# Antibody Fv designs against the RapGH repressor

The starting design was an antibody Fv set against helices and loops of the RapGH repressor from Flavobacteriales.

Target sequence: MTLTPEKIEFLKSFGKRIETLRNEKKLSLRQLSQNCDIDYSDISKIEKGLRNIQISTILELAKGLDIQPKQLFDFETDKS

Starting Fv: VH: EVQLVESGGGLVQPGGSLRLSCAASGFTFSRYYMTWVRQAPGKGLEWVSVIRTGGSTDYADSVKGRFTISRHNSKNTLFLQMNSLRAEDTAVYYCARSTEAGRMDVWGQGTTVTVSS VL: DIQMTQSPSSLSASVGDRVTITCRASQSVGYFLNWYQQKPGKAPKLLIFAASGLQTGAPSRFSGSGSGTDFTLTISSLQPEDFATYYCQQTYDDKSLTFGQGTKLEIK

This is the structural model for those sequences.
């Protein structure tokens, strides 16, 4: 299934935000995976913007990073 | 109005140094990635460096170890420190605002760097 | 690094023509491909993002398609102001945001 260009870019931006937070916490993919119910290969694909994920996955990522879920969305999107 | 203005270009000898600046206005500077892209005379665009919102950086292999990208978020200013300059660094240097996805949606008009003996 | 190869390197076309420019990546970049327009003496301007998304303010005669390694920029009805050089850029590898070498479009 092909997502719209806007959704593709959103997933890329979201994934980059996760990678940034993980690196700020000095966590490897495996270490983040140990802190939540997400396999490290899936985390890698999410970070690359290759996965469209469920909202419940957002909660797992926030748990694994020890942050509030709103912090995952601290990036700019196209507002037009 | 979103605007980027580069400065600091000029003529420099091989082995010399130069510091480029990019003044940003009209948007929340700290929330965007910032990039440098250069264009040698008669040539295409070449990505040089990125600095991300969290402060991490990456560089093209051709400049790694010689160039340093930095930003002052409180002053809305991006910098490129260029050391050990070579003739092949001669180009127009553009600063550009980038989303986390890599979309370079706002560009400055460029500043010219000429490295010549 | 992911190498981006554009074809043709240059072309001439008439006002009203349909123009197609291609970009090939040395490995898959998914949909993470942008197109830029650059007029002589000016900074580049974003036209297309994520392979097919039209940037706000870009004319609707521009469209993008493709995924993986093969991408196309199409101008449906060429206008005099479309004389420019066009660049593709991959953003899949965000540690090395490489551009294609450019395609110069001249209007007859």
């Amino acid at each position: 299934m092909t997502l719209t260009p806007e959704k593709i870019e959103f997933l890329k931006s979201f994934g980059k935000r996760i990678e940034t937070l993980r690196n700020e916490k000095k966590l490897s993919l495996r270490q983040l995976s140990q802190n939540c119910d997400i396999d490290y290969s899936d985390i890698s694909k999410i970070e690359k913007g290759l996965r469209n994920i469920q909202i419940s996955t957002i909660l797992e990522l926030a748990k694994g990073l020890d942050i509030q879920p709103k912090q995952l969305f601290d990036f700019e999107t196209d507002k037009s | 109005e979103v605007q980027l203005v580069e400065s600091g270009g000029g003529l420099v000898q091989p082995g010399g140094s130069l510091r480029l600046s990019c003044a940003a206005s009209g948007f929340t500077f700290s929330r965007y990635y910032m990039t440098w892209v250069r264009q040698a005379p008669g040539k295409g665009l070449e990505w040089v460096s990125v600095i991300r919102t969290g402060g991490s950086t990456d560089y093209a292999d051709s400049v790694k170890g010689r160039f340093t990208i930095s930003r002052h978020n409180s002053k809305n200013t991006l910098f490129l420190q260029m050391n050990s300059l070579r003739a092949e660094d001669t180009a127009v240097y553009y600063c550009a605002r980038s989303t986390e996805a890599g979309r370079m949606d706002v560009w400055g008009q460029g500043t010219t760097v000429t490295v010549s003996s | 690094d992911i190498q981006m190869t554009q074809s043709p390197s240059s072309l001439s076309a008439s006002v009203g023509d349909r123009v197609t420019i291609t970009c090939r990546a040395s490995q898959s970049v998914g949909y993470f491909l942008n197109w830029y327009q650059q007029k002589p003496g000016k900074a580049p301007k974003l036209l297309i993002f994520a392979a097919s998304g039209l940037q706000t303010g870009a004319p609707s005669r521009f469209s993008g398609s493709g995924s993986g390694t093969d991408f196309t920029l199409t101008i449906s009805s060429l206008q005099p102001e479309d004389f420019a050089t066009y660049y593709c850029q991959q953003t899949y590898d965000d540690k090395s945001l490489t551009f294609g070498q450019g395609t110069k479009l001249e209007i007859k």

Numbering runs sequentially along each chain. All structures and binding effects here were computed, and none has been checked by experiment.

The light chain lay over target P5, E6, I8, E9 and K12, using Y31, F32, F49 and A50, while light D94 paired with target K16. Heavy CDR-H3 reached from target E9, K12 and S13 to the acidic C-terminal tail, where heavy R31 also bound. Each design was built on the best design so far and compared with it, and mutations were carried forward only where stated.

## 1. Light Y31->F/F32->H

Light Y31->F/F32->H weakened predicted binding. In CDR-L1, both original rings had rested on target I8, and light F32 also met target K12 and G49. The variant could not be placed reliably. A more polar histidine may suit this patch poorly, but its effect cannot be separated from the loss of the tyrosine hydroxyl.

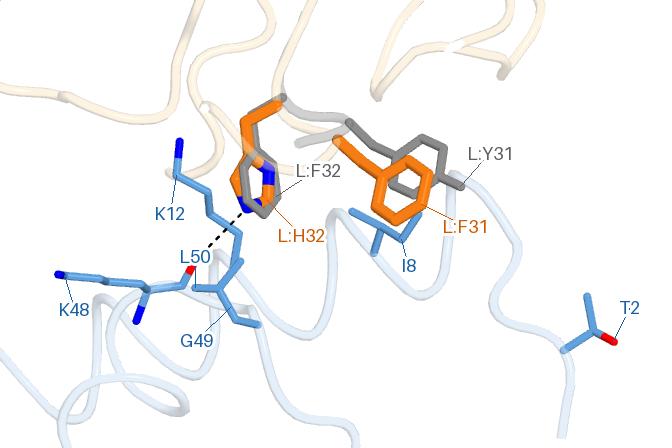
Light Y31->F/F32->H near target I8, K12 and G49, with old side chains gray, new ones orange and target residues blue. Throughout, dashed lines are the polar contacts of just the one model drawn; the text follows the consensus of the predictions, so the two can differ.

## 2. Heavy R103->T

Predicted binding was far weaker with heavy R103->T. This CDR-H3 arginine had formed salt bridges with target E9 and D78, and no dependable pose emerged without it. A short, neutral threonine probably left those acids without an adequate positive partner.

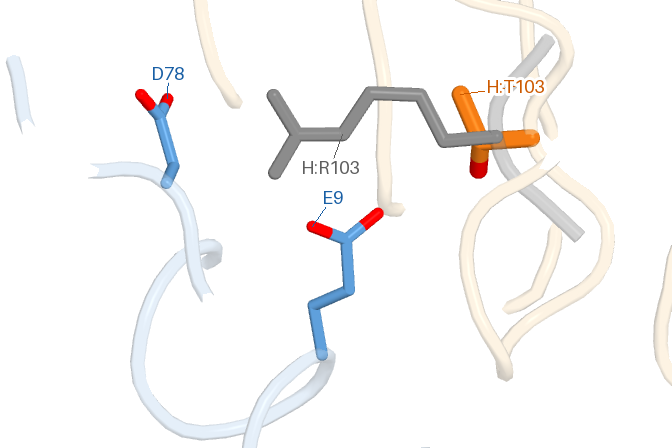
Heavy R103->T, overlaid on the starting pose, with target E9 and D78.

## 3. Light G53->L

Light G53->L was expected to hurt badly. The CDR-L2 glycine had only grazed target P5, and the variant's placement was uncertain. So small a contact does not explain the loss, though leucine may have crowded the interface or strained the loop.

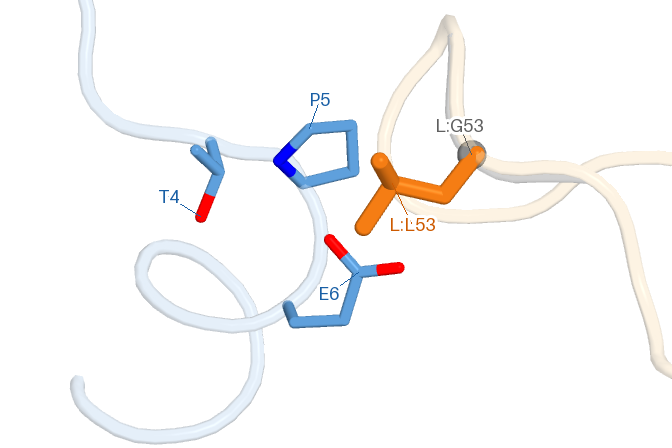
Light G53->L, superimposed on the starting pose, beside target T4, P5 and E6.

## 4. Heavy R31->Y

Heavy R31->Y made predicted binding much weaker. From CDR-H1, the arginine had paired with target D74 and E76 and lain against the latter. Tyrosine offers bulk and a hydroxyl but no charge, which may be why the model found no convincing pose.

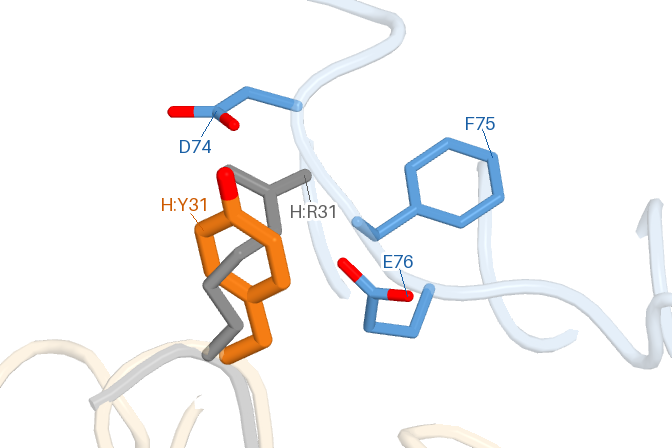
Heavy R31->Y, laid over the starting pose, near target D74, F75 and E76.

## 5. Heavy R52->Y

With heavy R52->Y, predicted binding was essentially unchanged. The CDR-H2 arginine had pressed against target K16 despite their matching charges, whereas tyrosine made no lasting contact. Relief from repulsion may have offset the lost packing.

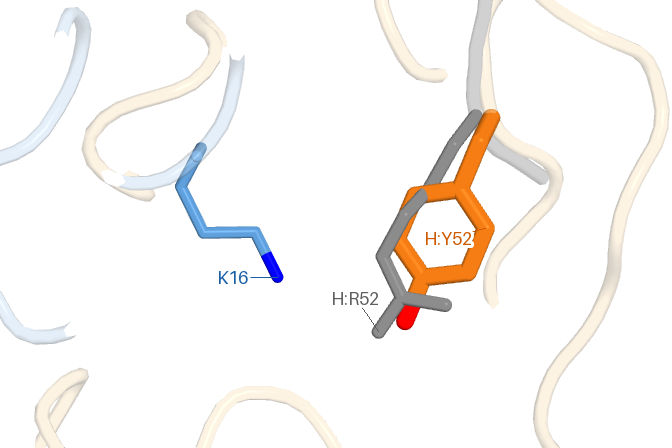
Heavy R52->Y and target K16.

## 6. Heavy R31->V

Heavy R31->V was also expected to hurt severely. Valine cannot reproduce the salt bridges to target D74 and E76, and the complex had no trustworthy pose. Similar losses with an aromatic and a small aliphatic residue suggest that arginine's charge and reach mattered.

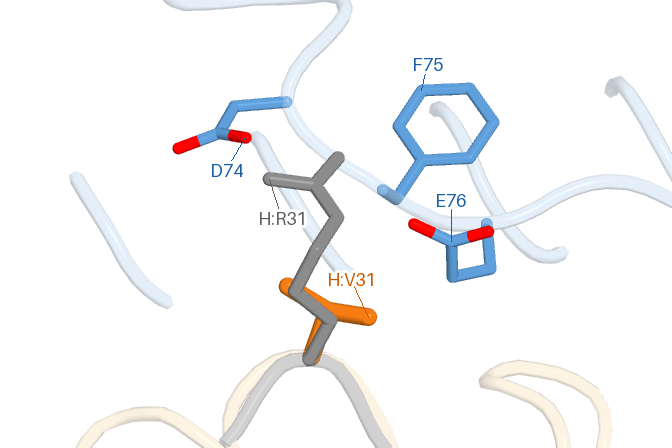
Heavy R31->V, overlaid on the starting pose, with target D74, F75 and E76.

## 7. Heavy Y33->R/D105->R

Heavy Y33->R/D105->R gave much stronger predicted binding and became the best design so far. In CDR-H1, heavy Y33 had rested on target K16, which the new arginine only brushed. In CDR-H3, heavy D105 had made no stable contact, but R105 lay against target D78 and formed a salt bridge with it.

Target D78 also gained a salt bridge from heavy R97 and packing from heavy T99, while losing its bridge to heavy R103. Heavy A101 added a backbone hydrogen bond to target S13, and heavy R52 no longer sat close to target K16. Reversing a negative charge beside the acidic tail is a plausible explanation, but neither mutation was tested alone.

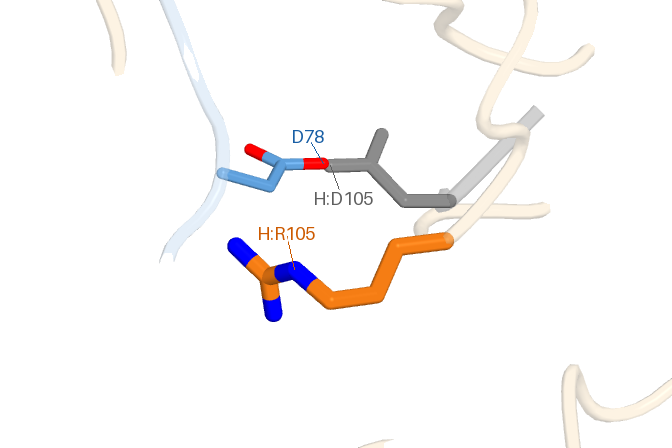
Heavy D105->R with target D78.

## 8. Heavy R103->T

On this new background, heavy R103->T strengthened predicted binding and was carried forward. The arginine had packed against target E9 and D78, with a salt bridge only to E9. Threonine hydrogen-bonded to E9 instead. Heavy T99 gained contact with target E76, although heavy R33 and R52 now sat near the like-charged target K16.

The same mutation had been very costly in design 2. With heavy R97 and R105 now pairing with target D78, the charge at heavy 103 was probably dispensable, and a smaller polar residue may have fitted more easily.

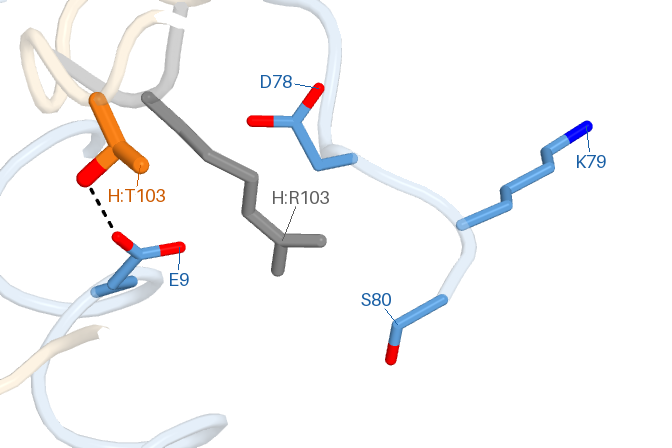
Heavy R103->T among target E9, D78, K79 and S80.

## 9. Light F32->L/Q55->I

Light F32->L/Q55->I made little difference to predicted binding. Leucine kept the contact with target K12 but lost those with I8 and G49. In CDR-L2, glutamine had skimmed target S80, and isoleucine made no consistent contact. A ring at light 32 therefore seemed nonessential here, although the two mutations could have compensated for each other.

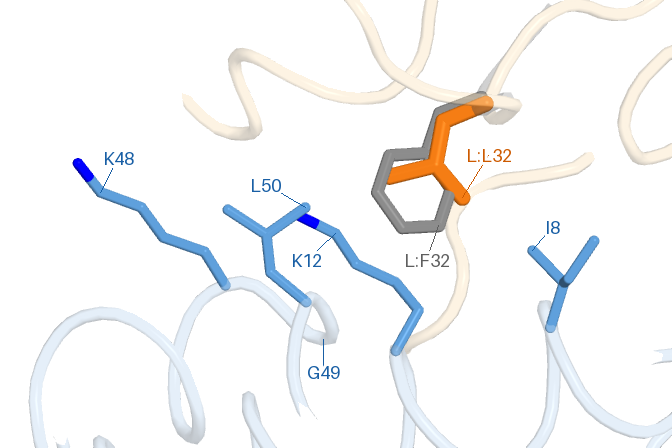
Light F32->L near target I8, K12, G49 and L50.

## 10. Heavy R33->F/T103->E

Predicted binding was weaker after heavy R33->F/T103->E. Phenylalanine packed on target K16, replacing a like-charge pairing, but glutamate put a negative charge against target E9, where threonine had hydrogen-bonded. Heavy T99 lost contacts along target E76, T77 and D78. Gains elsewhere, including a salt bridge from light D94 to target K12, did not make up the difference. Repulsion at E9 is a likely cause, though it was not isolated.

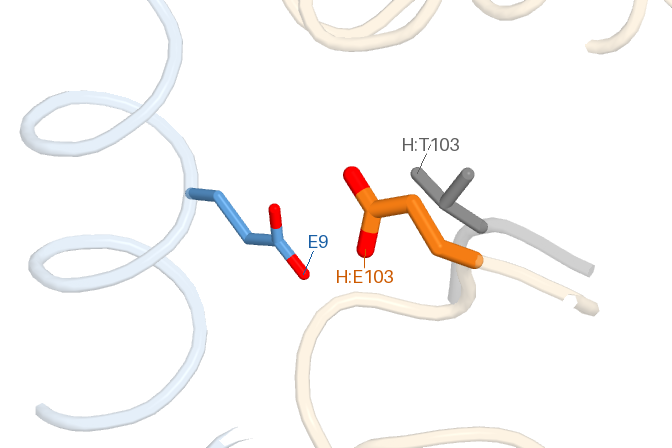
Heavy T103->E beside target E9.

## 11. Light G30->Y

Light G30->Y was expected to help, and this became the best design so far. The CDR-L1 glycine had made no regular contact, whereas tyrosine reached target L50, as light F32 now did too. Covering this hydrophobic loop residue apparently outweighed the loss of hydrogen bonds from heavy T99 to target D78 and from the light Y92 backbone to target K12.

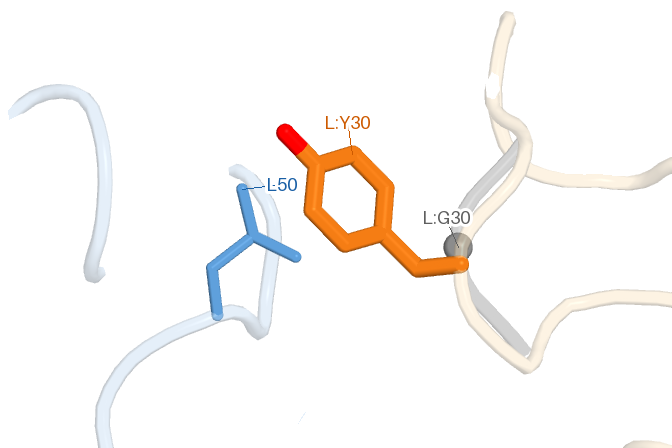
Light G30->Y with target L50.

## 12. Heavy E100->L

Heavy E100->L left predicted binding about level. The CDR-H3 glutamate had lain against target K16, and leucine extended that contact to S13, R17 and F75. Meanwhile, light F49 lost its packing on target E9, and heavy R52 moved away from target K16. Broader contact brought no net benefit, perhaps because it cost a negative charge near basic residues.

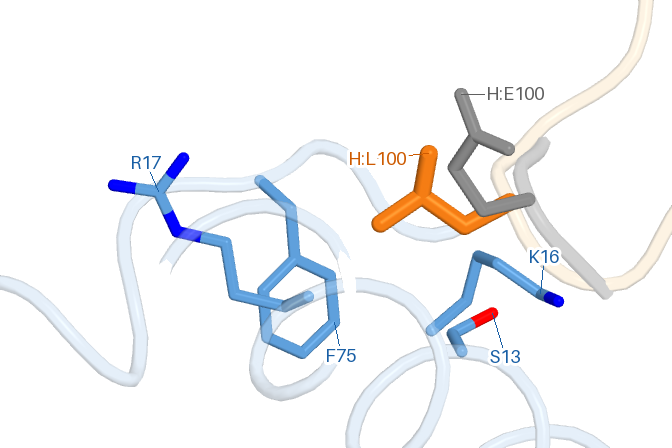
Heavy E100->L among target S13, K16, R17 and F75.

## 13. Light D94->Q

Light D94->Q led to weaker predicted binding. The CDR-L3 aspartate had formed a salt bridge with target K16, while the neutral glutamine rested on target K12 instead. The lost charge pair probably mattered, especially with heavy R33 and R52 also near K16.

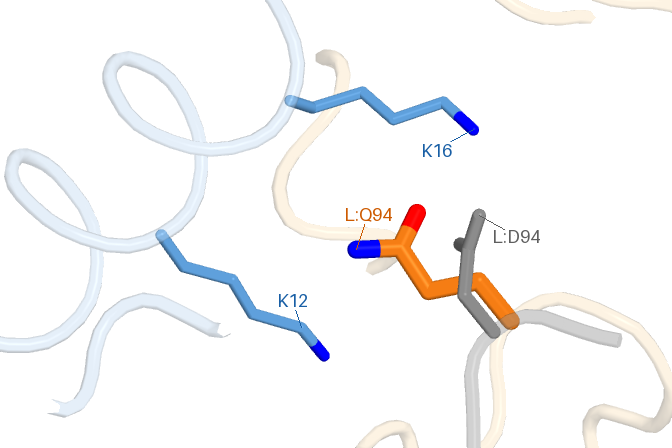
Light D94->Q with target K12 and K16.

## 14. Light S52->A

Predicted binding held steady with light S52->A. Both residues made only glancing contact with target P5 from CDR-L2, so the hydroxyl appeared unimportant. Heavy T99 regained its hydrogen bond to target D78 and heavy E100 met target S13, without a clear benefit.

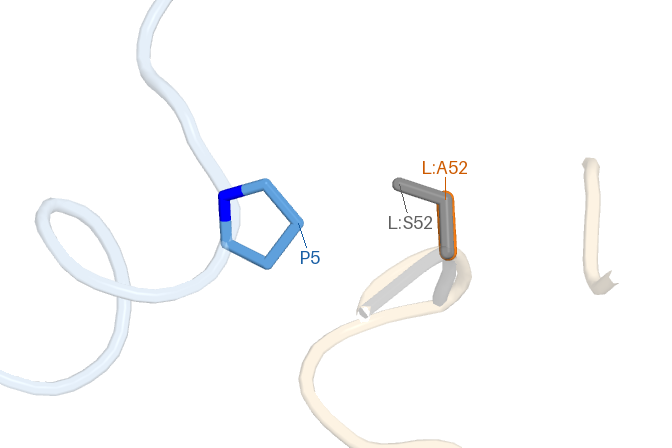
Light S52->A next to target P5.

## 15. Light F49->Y

Light F49->Y was expected neither to help nor to hurt. Both rings at this framework position covered target P5, E6, E9 and S80, and heavy E100 picked up contact with target S13. The site evidently had room for a hydroxyl but little use for it.

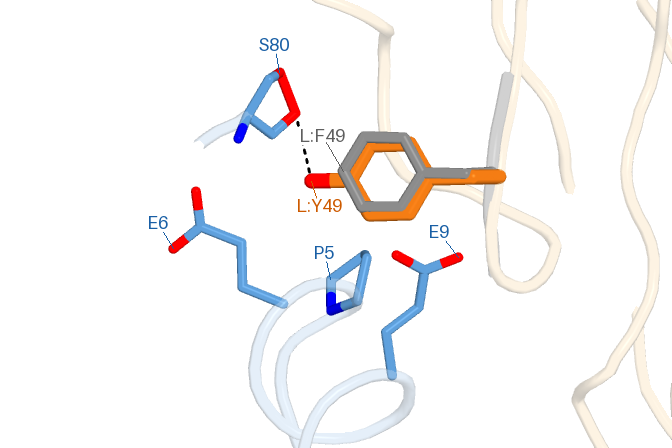
Light F49->Y with target P5, E6, E9 and S80.

## 16. Light F49->H

With light F49->H, predicted binding became weaker. Histidine still touched target P5 and E9 and added a hydrogen bond to E9, but it lost E6 and S80. Together with the tyrosine result, this suggests that coverage by a larger ring was worth more than the polar bond.

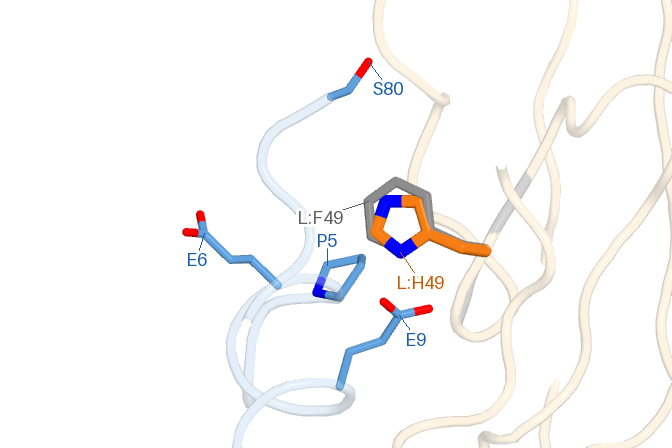
Light F49->H with target P5, E6, E9 and S80.

## 17. Light S52->G

Light S52->G had no clear effect on predicted binding. Like serine, glycine just grazed target P5. Heavy T99 gained a hydrogen bond to target D78 as heavy R97 lost its salt bridge there. As with alanine, trimming this side chain seemed harmless.

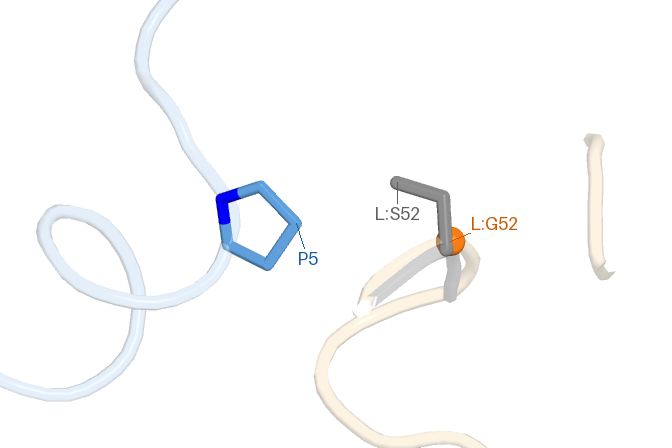
Light S52->G beside target P5.

## What the predictions favor

Design 11 was the best overall, combining heavy Y33->R/R103->T/D105->R with light G30->Y. Its interface was modeled with confidence, and its predicted binding was far stronger than that of the starting design.

Final Fv: VH: EVQLVESGGGLVQPGGSLRLSCAASGFTFSRYRMTWVRQAPGKGLEWVSVIRTGGSTDYADSVKGRFTISRHNSKNTLFLQMNSLRAEDTAVYYCARSTEAGTMRVWGQGTTVTVSS VL: DIQMTQSPSSLSASVGDRVTITCRASQSVYYFLNWYQQKPGKAPKLLIFAASGLQTGAPSRFSGSGSGTDFTLTISSLQPEDFATYYCQQTYDDKSLTFGQGTKLEIK

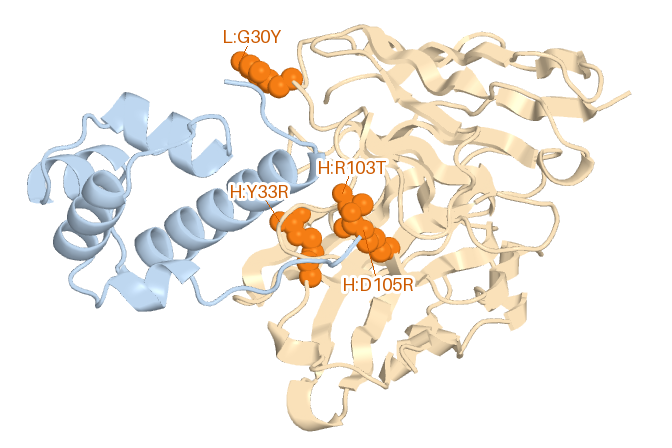
The final complex, with the target pale blue, the Fv pale orange and side chains that differ from the start as orange spheres.

The predictions favor long, positive side chains facing the target's acidic tail: heavy R31 at D74 and E76, and heavy R97 and R105 at D78. In the final model, heavy R105 also paired with target E9. With those charges in place, a small hydrogen-bonding threonine was preferred at heavy 103. Target K16 favored an acidic partner at light 94.

The light chain supplied broad packing, with phenylalanine or tyrosine at light 49 over target P5, E6, E9 and S80, light Y31 and F32 on target I8, and tyrosine at light 30 reaching target L50. Heavy 52, heavy 100 and light 52 tolerated the substitutions tried, without gain.

The models argue against neutralizing heavy R31 or light D94, removing heavy R103 before other arginines cover its acidic partners, or putting leucine at light 53 or histidine at light 49. Histidine at light 32 and glutamate facing target E9 also look unfavorable, though each was tested only alongside another mutation.